Mutating a nanobody against PqqD

The target is pyrroloquinoline quinone biosynthesis protein PqqD.

Target sequence: MKSKVNFDAAYIPSEDLVCREIEGELIIVPLVAGMGDIEDELFTLNETGRAVWAKLDGKKSLKAVTEELSAEYEAPPDEIKRDVIGLAEELLKRKMIVEASKK

Starting nanobody, numbered sequentially like the target: EVQLLESGGGEVQPGGSLRLSCAASGFTISSYTTSWYRQAPGKQREWVSHIKPNGNTNYAESVKGRFTISRDNAKNTLYLQMSSLRAEDTAVYYCARNNLFSYNIPSVWGQGTLVTVKP

Computed backbone of the complex, before any changes:
């Protein structure tokens, strides 16, 4: 079941994770049982995904994150938006991020 | 519009071989990580293989040494060469384009092509 994200909300990484950077990629390792997918596989962000992860600071909305990425990378802006949303939805489903806003 | 169209599925005997194709349109196949997934009856969809833009490949342990992912950039087509097929390989095989940010997140799916390995 996919979790829906709020594009105008800010998100922050869960505190129940360990992250390891290997050759510019980020491996996210859950510290608690039940986090992640049913398959218990490690979750890997490529170099651009690591940049997205670094922008999830609980202050910038996904919209603001998308705007910053569009200024930094040459990929089409609508694909950046779609894939930021898709990444955030998957991270939320895996309980690797939480919505920071109390709204 | 981004589309992925799989073909090449069919019935084979154990130990046989098949080559699956995935024609991509609406994007340049070498600019994205592209992947094969499969879903056996009654099971969840599972990752099989991917090829990164730089050409590096990875495989699920269950298929290493038997399956080879490749692409033809001029034809904008992804391939999966399957050899030494076993009954457990019976599944619908899906081609996918991965999310810009992760090797774990498909963003676009094909319709799937059925591979049946007879008992």
């Amino acid at each position: 079941m996919k979790s829906k994200v709020n594009f105008d909300a800010a998100y922050i990484p869960s505190e129940d994770l360990v992250c390891r950077e290997i050759e510019g990629e980020l491996i996210i390792v859950p510290l608690v049982a039940g986090m992640g997918d049913i398959e218990d596989e490690l979750f890997t962000l490529n170099e651009t995904g690591r940049a997205v992860w670094a922008k999830l600071d609980g202050k910038k909305s996904l919209k603001a994150v998308t705007e910053e990425l569009s200024a930094e990378y040459e990929a089409p802006p609508d694909e950046i938006k779609r894939d930021v949303i898709g990444l955030a939805e998957e991270l939320l489903k895996r309980k690797m991020i939480v919505e920071a806003s109390k709204k | 519009e981004v589309q992925l169209l799989e073909s090449g599925g069919g019935e084979v005997q154990p130990g046989g071989s098949l080559r699956l194709s995935c024609a991509a349109s609406g994007f340049t196949i070498s600019s994205y990580t592209t992947s094969w997934y499969r879903q056996a009856p009654g099971k969840q969809r599972e990752w099989v293989s991917h090829i990164k833009p730089n050409g590096n490949t990875n495989y699920a342990e269950s298929v290493k040494g038997r399956f080879t992912i490749s692409r033809d950039n001029a034809k904008n087509t992804l391939y999966l060469q399957m050899s030494s097929l076993r009954a457990e390989d019976t599944a619908v095989y899906y081609c996918a384009r991965n999310n810009l940010f992760s090797y774990n997140i498909p963003s676009v799916w094909g319709q799937g092509t059925l591979v049946t390995v007879k008992p």

All structures and binding outcomes here are computed predictions, with nothing measured.

Design 1 mutates the binder's CDR3, F to Y at position 101 and N to V at position 104. The modelled interaction gets much weaker. F101 had been nestled among target T48, G49, V52, D83, V84 and L87, while N104 hydrogen-bonded to the target's T44 backbone. No reliable pose remains, so the cause is unclear, though a hydroxyl may fit that largely nonpolar pocket poorly.

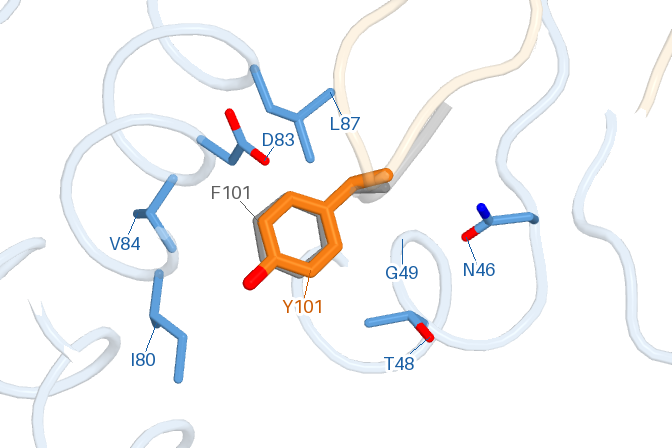
F to Y at position 101 near target T48, V84 and L87, with the old side chain gray, the new one orange and target residues blue. Here and below, any dashes link polar atoms that lie close in one sampled model; the text follows the consensus of the predictions, so the two can differ.

Design 2 changes S to T at position 102 and Y to S at position 103. It comes out ahead in the prediction and becomes the incumbent. T102 keeps serine's contacts with target F43 and T44 and also reaches L87, plausibly through its extra methyl. S103 gives up tyrosine's contacts with target E25 and N46. Neither mutation can be credited alone.

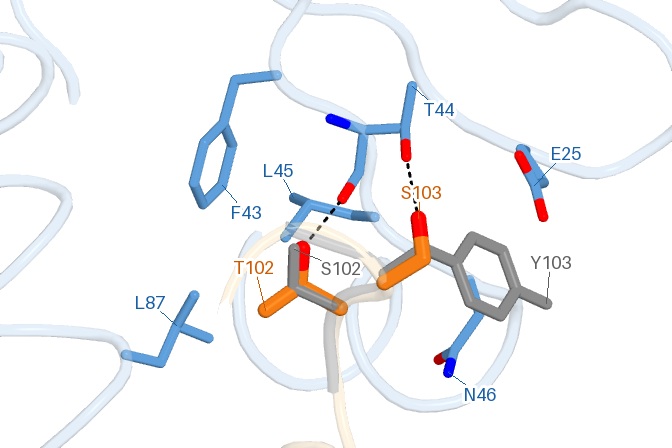
S to T at position 102 and Y to S at position 103, near target E25, F43 and L87.

Design 3 changes S to L at position 31, R to S at position 97 and I to L at position 105. The set is predicted to improve binding and is carried forward. L31, in CDR1, gains contact with target A75, and L105 trades target E90 for nonpolar F43. Removing R97 sacrifices a salt bridge to target E79 but may relieve repulsion from target R82. Binder T28 now hydrogen-bonds to E79, and binder V2 rests against R82.

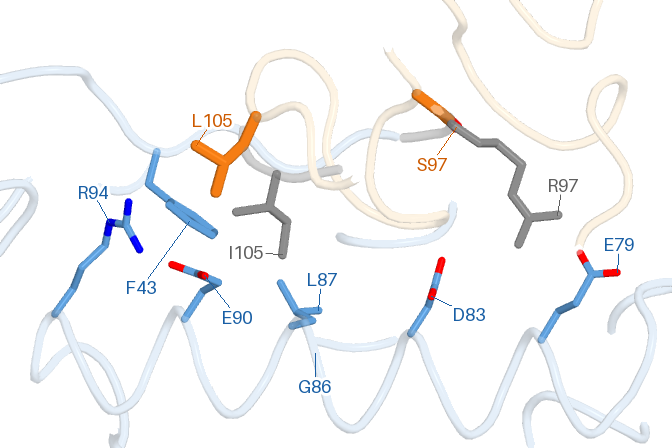
I to L at position 105 and R to S at position 97, with target F43, E79 and E90.

Design 4, L to F at position 100, is predicted to be very harmful. The ring keeps leucine's contacts and adds packing against target T48, Y73 and A75, but binder T28 and V2 lose their hold on E79 and R82. Extra bulk may shift the nanobody enough to cost more than it gains.

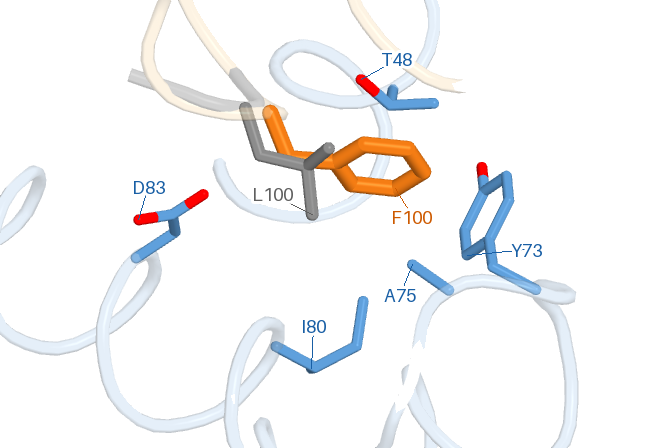
L to F at position 100, among target Y73, A75 and I80.

Design 5 combines G to D at position 26, F to S at position 101 and S to F at position 103. It falls far behind in the prediction, with no dependable pose. Serine is probably too small for F101's pocket, and phenylalanine cannot make the side-chain hydrogen bonds that the incumbent's S103 now forms with target E25 and T44.

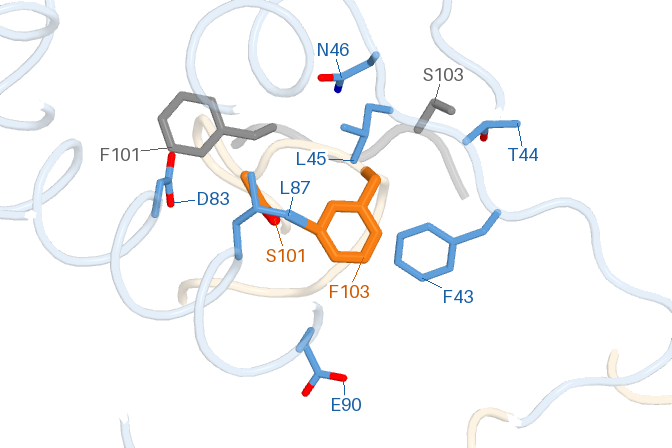
F to S at position 101 and S to F at position 103, near target T44, N46 and L87.

Design 6 changes S to G at position 30, T to D at position 33 and S to R at position 97. Predicted binding is greatly impaired. Positions 30 and 33 make no stable target contact before or after. The restored R97 forms salt bridges with target E79 and D83 but sits near positive R82, and the binder's T28 and V2 contacts disappear.

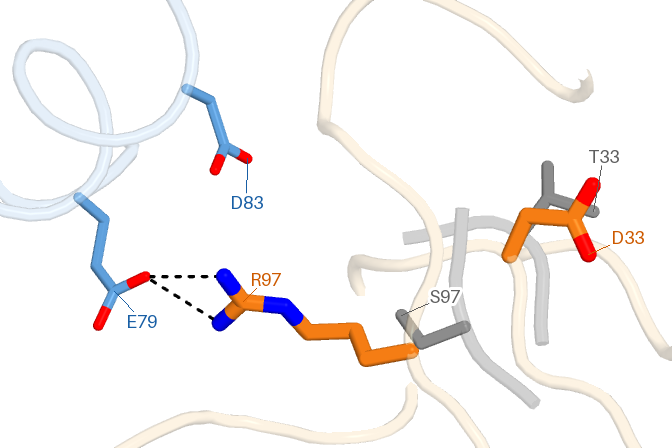
S to R at position 97 and T to D at position 33, with target E79 and D83.

Design 7 changes only F to L at position 101, and the modelled interaction gets weaker. Leucine keeps the backbone hydrogen bond to target N46 and most pocket contacts, but loses D83. Being hydrophobic seems insufficient here, and the larger, flat ring probably fills the space better.

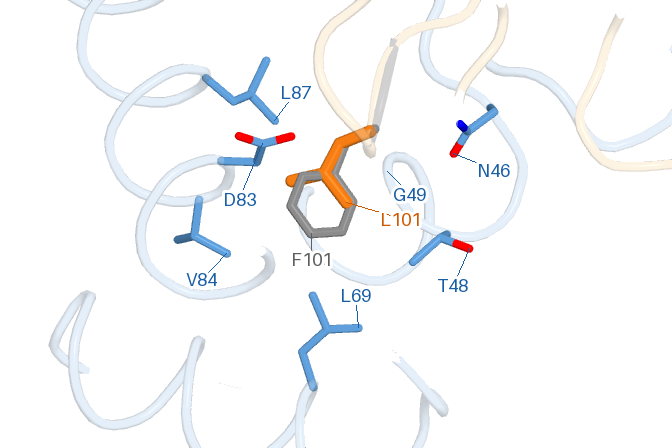
F to L at position 101, among target G49, D83, V84 and L87.

Design 8 pairs L to R at position 100 with L to G at position 105. The pair is predicted to be strongly harmful. R100 gains salt bridges to target E79 and D83 but leaves I80, while glycine has no side chain to lay against target F43. The charge pairs apparently do not repay the lost nonpolar contact.

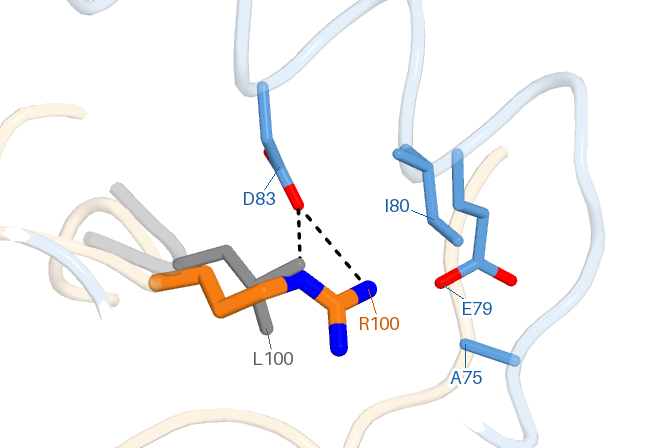
L to R at position 100, beside target E79, I80 and D83.

Design 9, F to Q at position 27, is predicted to be harmless but no help, so the incumbent stays. The CDR1 phenylalanine lay against target E79, whereas glutamine only grazes E79 and R82. The ring's contact seems to matter little.

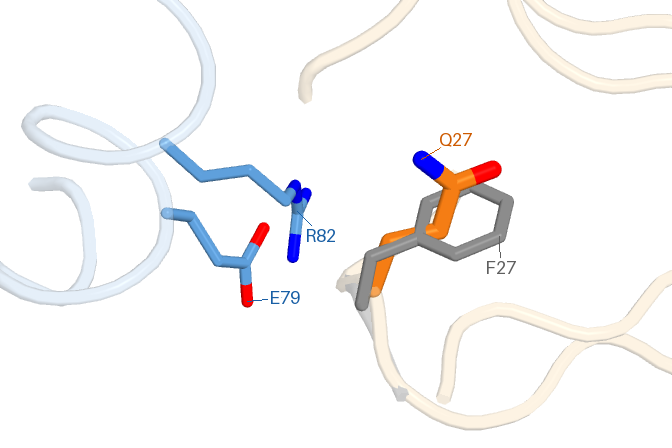
F to Q at position 27, near target E79 and R82.

Design 10 changes T to M at position 28 and S to M at position 103. It comes out far behind in the prediction. M28 touches target P76 in place of hydrogen-bonding to E79. M103 keeps its backbone pairing with target T44 but loses the side-chain bonds to E25 and T44. Losing either hydroxyl could be responsible.

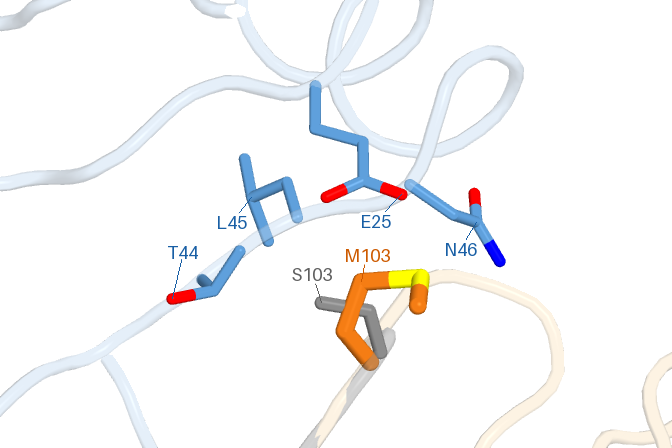
S to M at position 103, beside target E25, T44 and N46.

Design 11, F to H at position 101, is predicted to impair binding severely. The nanobody can no longer be placed with any certainty. A smaller, polar ring presumably suits the pocket lined by target V52, V84 and L87 poorly.

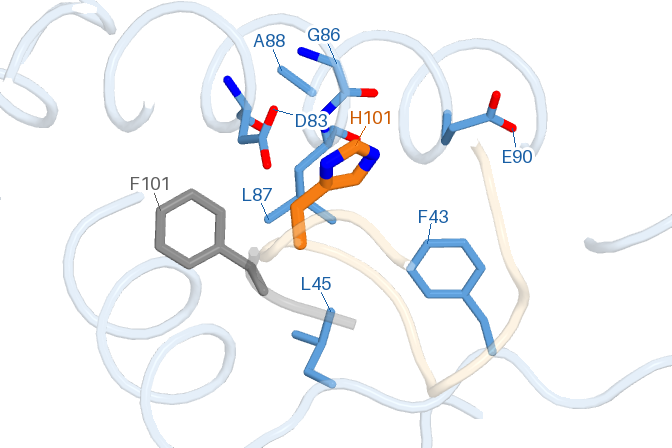
F to H at position 101, with the variant laid onto the incumbent's pose, near target D83 and L87.

Design 12 combines L to F at position 100, T to A at position 102 and L to G at position 105. The modelled interaction weakens sharply. The pose changes, and F100 takes the pocket that F101 occupied. A102 pairs with the target's T44 backbone, and positions 102 and 105 both lose target F43.

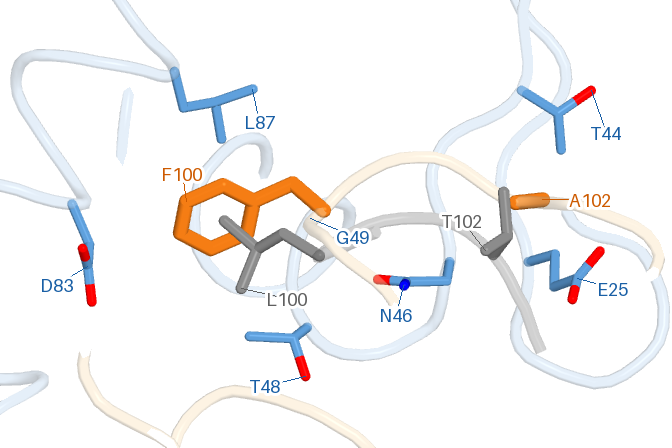
L to F at position 100 and T to A at position 102 near target T44, G49 and L87, with the old binder laid onto the new pose.

Design 13 changes T to H at position 28, L to N at position 100 and F to R at position 101. Together they are predicted to be very harmful, and no trustworthy pose emerges. Polar and charged groups replace the hydrophobic pair facing the target's helices, a likely cost, although the loss of T28's hydroxyl may contribute.

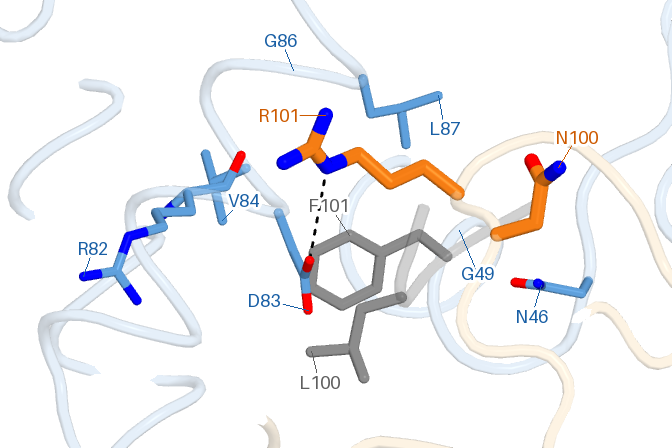
F to R at position 101 and L to N at position 100, near target D83, V84 and L87.

Design 14 changes L to R at position 100, N to G at position 104 and L to G at position 105. The prediction puts it far behind. R100 again bridges to target E79 and D83, this time keeping I80. The glycines give up hydrogen bonds to the target's L42 and T44 backbone and contact with F43, and may also loosen CDR3.

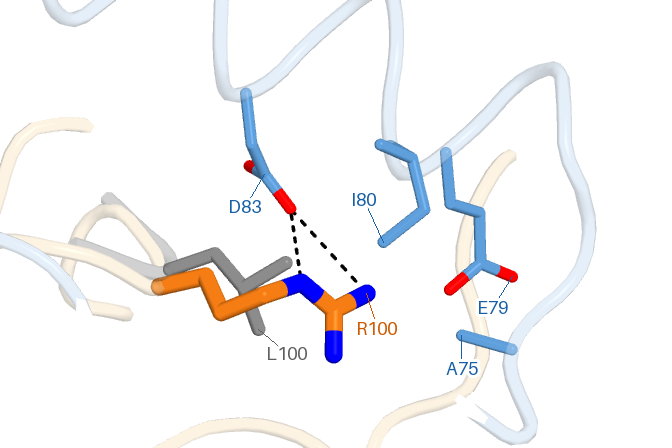
L to R at position 100, with target E79, I80 and D83.

Design 15, N to W at position 99, is predicted to impair binding. Tryptophan spreads over target D83, G86 and E90 but loses asparagine's hydrogen bond to the D83 backbone. That bond may be worth more than the added surface.

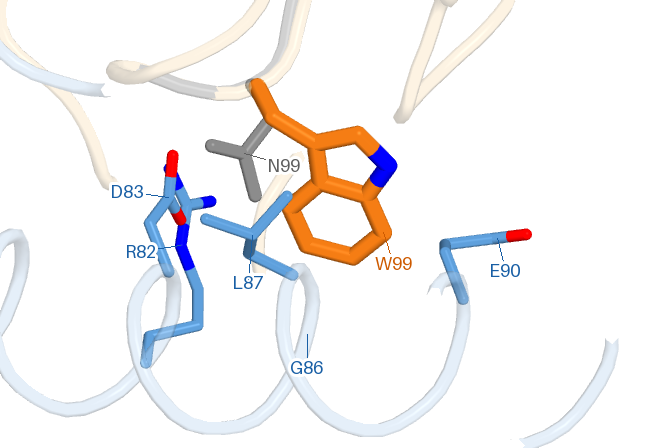
N to W at position 99, along target D83, G86 and E90.

Design 16, T to N at position 102, is predicted to be helpful and becomes the incumbent. Threonine touched target F43 and bonded through its backbone to N46, whereas asparagine hydrogen-bonds to the T44 backbone. Its amide may suit this strand, but the original serine also bonded there, so the contacts do not fully explain the gain.

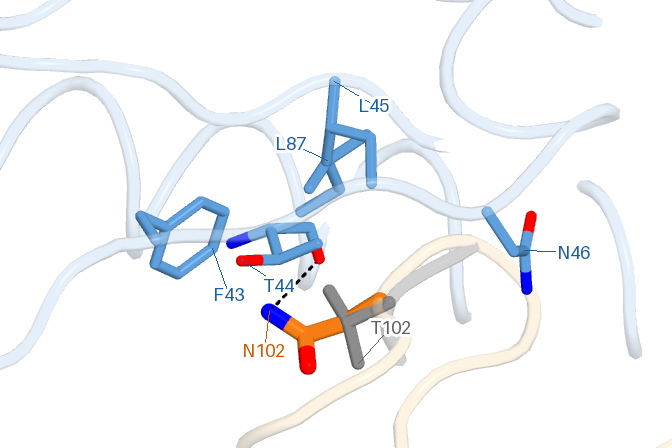
T to N at position 102, beside target F43, T44 and N46.

Design 17 changes G to A at position 26 and F to R at position 27. The modelled interaction gets much weaker. Position 26 loses a backbone hydrogen bond to target R82. R27 forms salt bridges with target E79 and D83 but lies near R82's like charge, and the binder's T28 and V2 contacts are lost again.

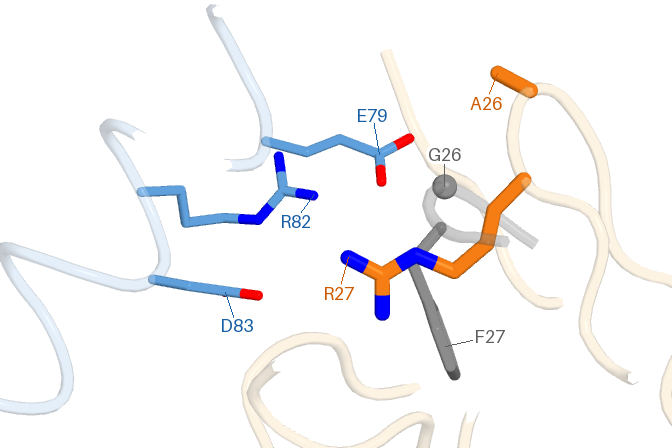
F to R at position 27 and G to A at position 26, near target E79, R82 and D83.

The best overall is design 16, far ahead of the start in the prediction and with a confidently modelled interface. It carries L31, S97, N102, S103 and L105.

Final sequence: EVQLLESGGGEVQPGGSLRLSCAASGFTISLYTTSWYRQAPGKQREWVSHIKPNGNTNYAESVKGRFTISRDNAKNTLYLQMSSLRAEDTAVYYCASNNLFNSNLPSVWGQGTLVTVKP

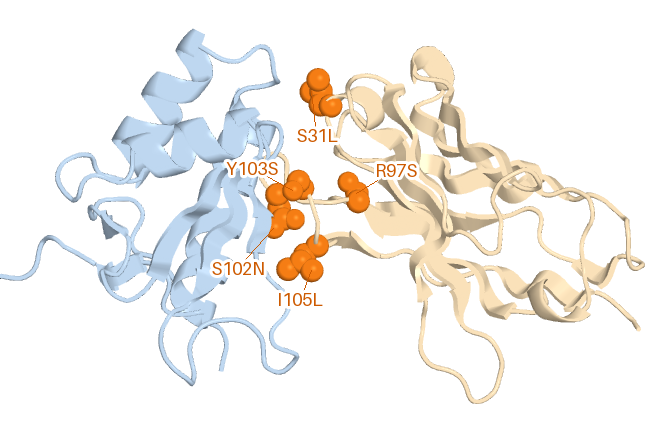
The whole final complex, with the target pale blue, the binder pale orange and side chains that differ from the start as orange spheres.

The predictions favor a hydrophobic CDR3 anchor of the proper size. Binder F101 fills the pocket between the target's helices, where leucine does worse and histidine far worse. Beside it, leucine at position 100 suits target I80 and its surroundings better than phenylalanine does.

Around the anchor they favor small, neutral hydrogen-bonding residues: binder N99 at the target's D83 backbone, and N102, S103 and N104 along the target backbone around T44. Binder L105 against target F43 and L31 against A75 add nonpolar contact, though neither was tested alone. Binder T28's bonds to target E79 appear worth preserving, since every design that loses them falls far behind, while position 27 tolerates glutamine.

The predictions disfavor polar residues at position 101, extra bulk at 99 or 100, and designs with glycine at 105. They also disfavor designs with arginine at 27, 97 or 100, despite its salt bridges to target E79 and D83. The glycine and arginine mutations always came with others, so those cautions are less certain.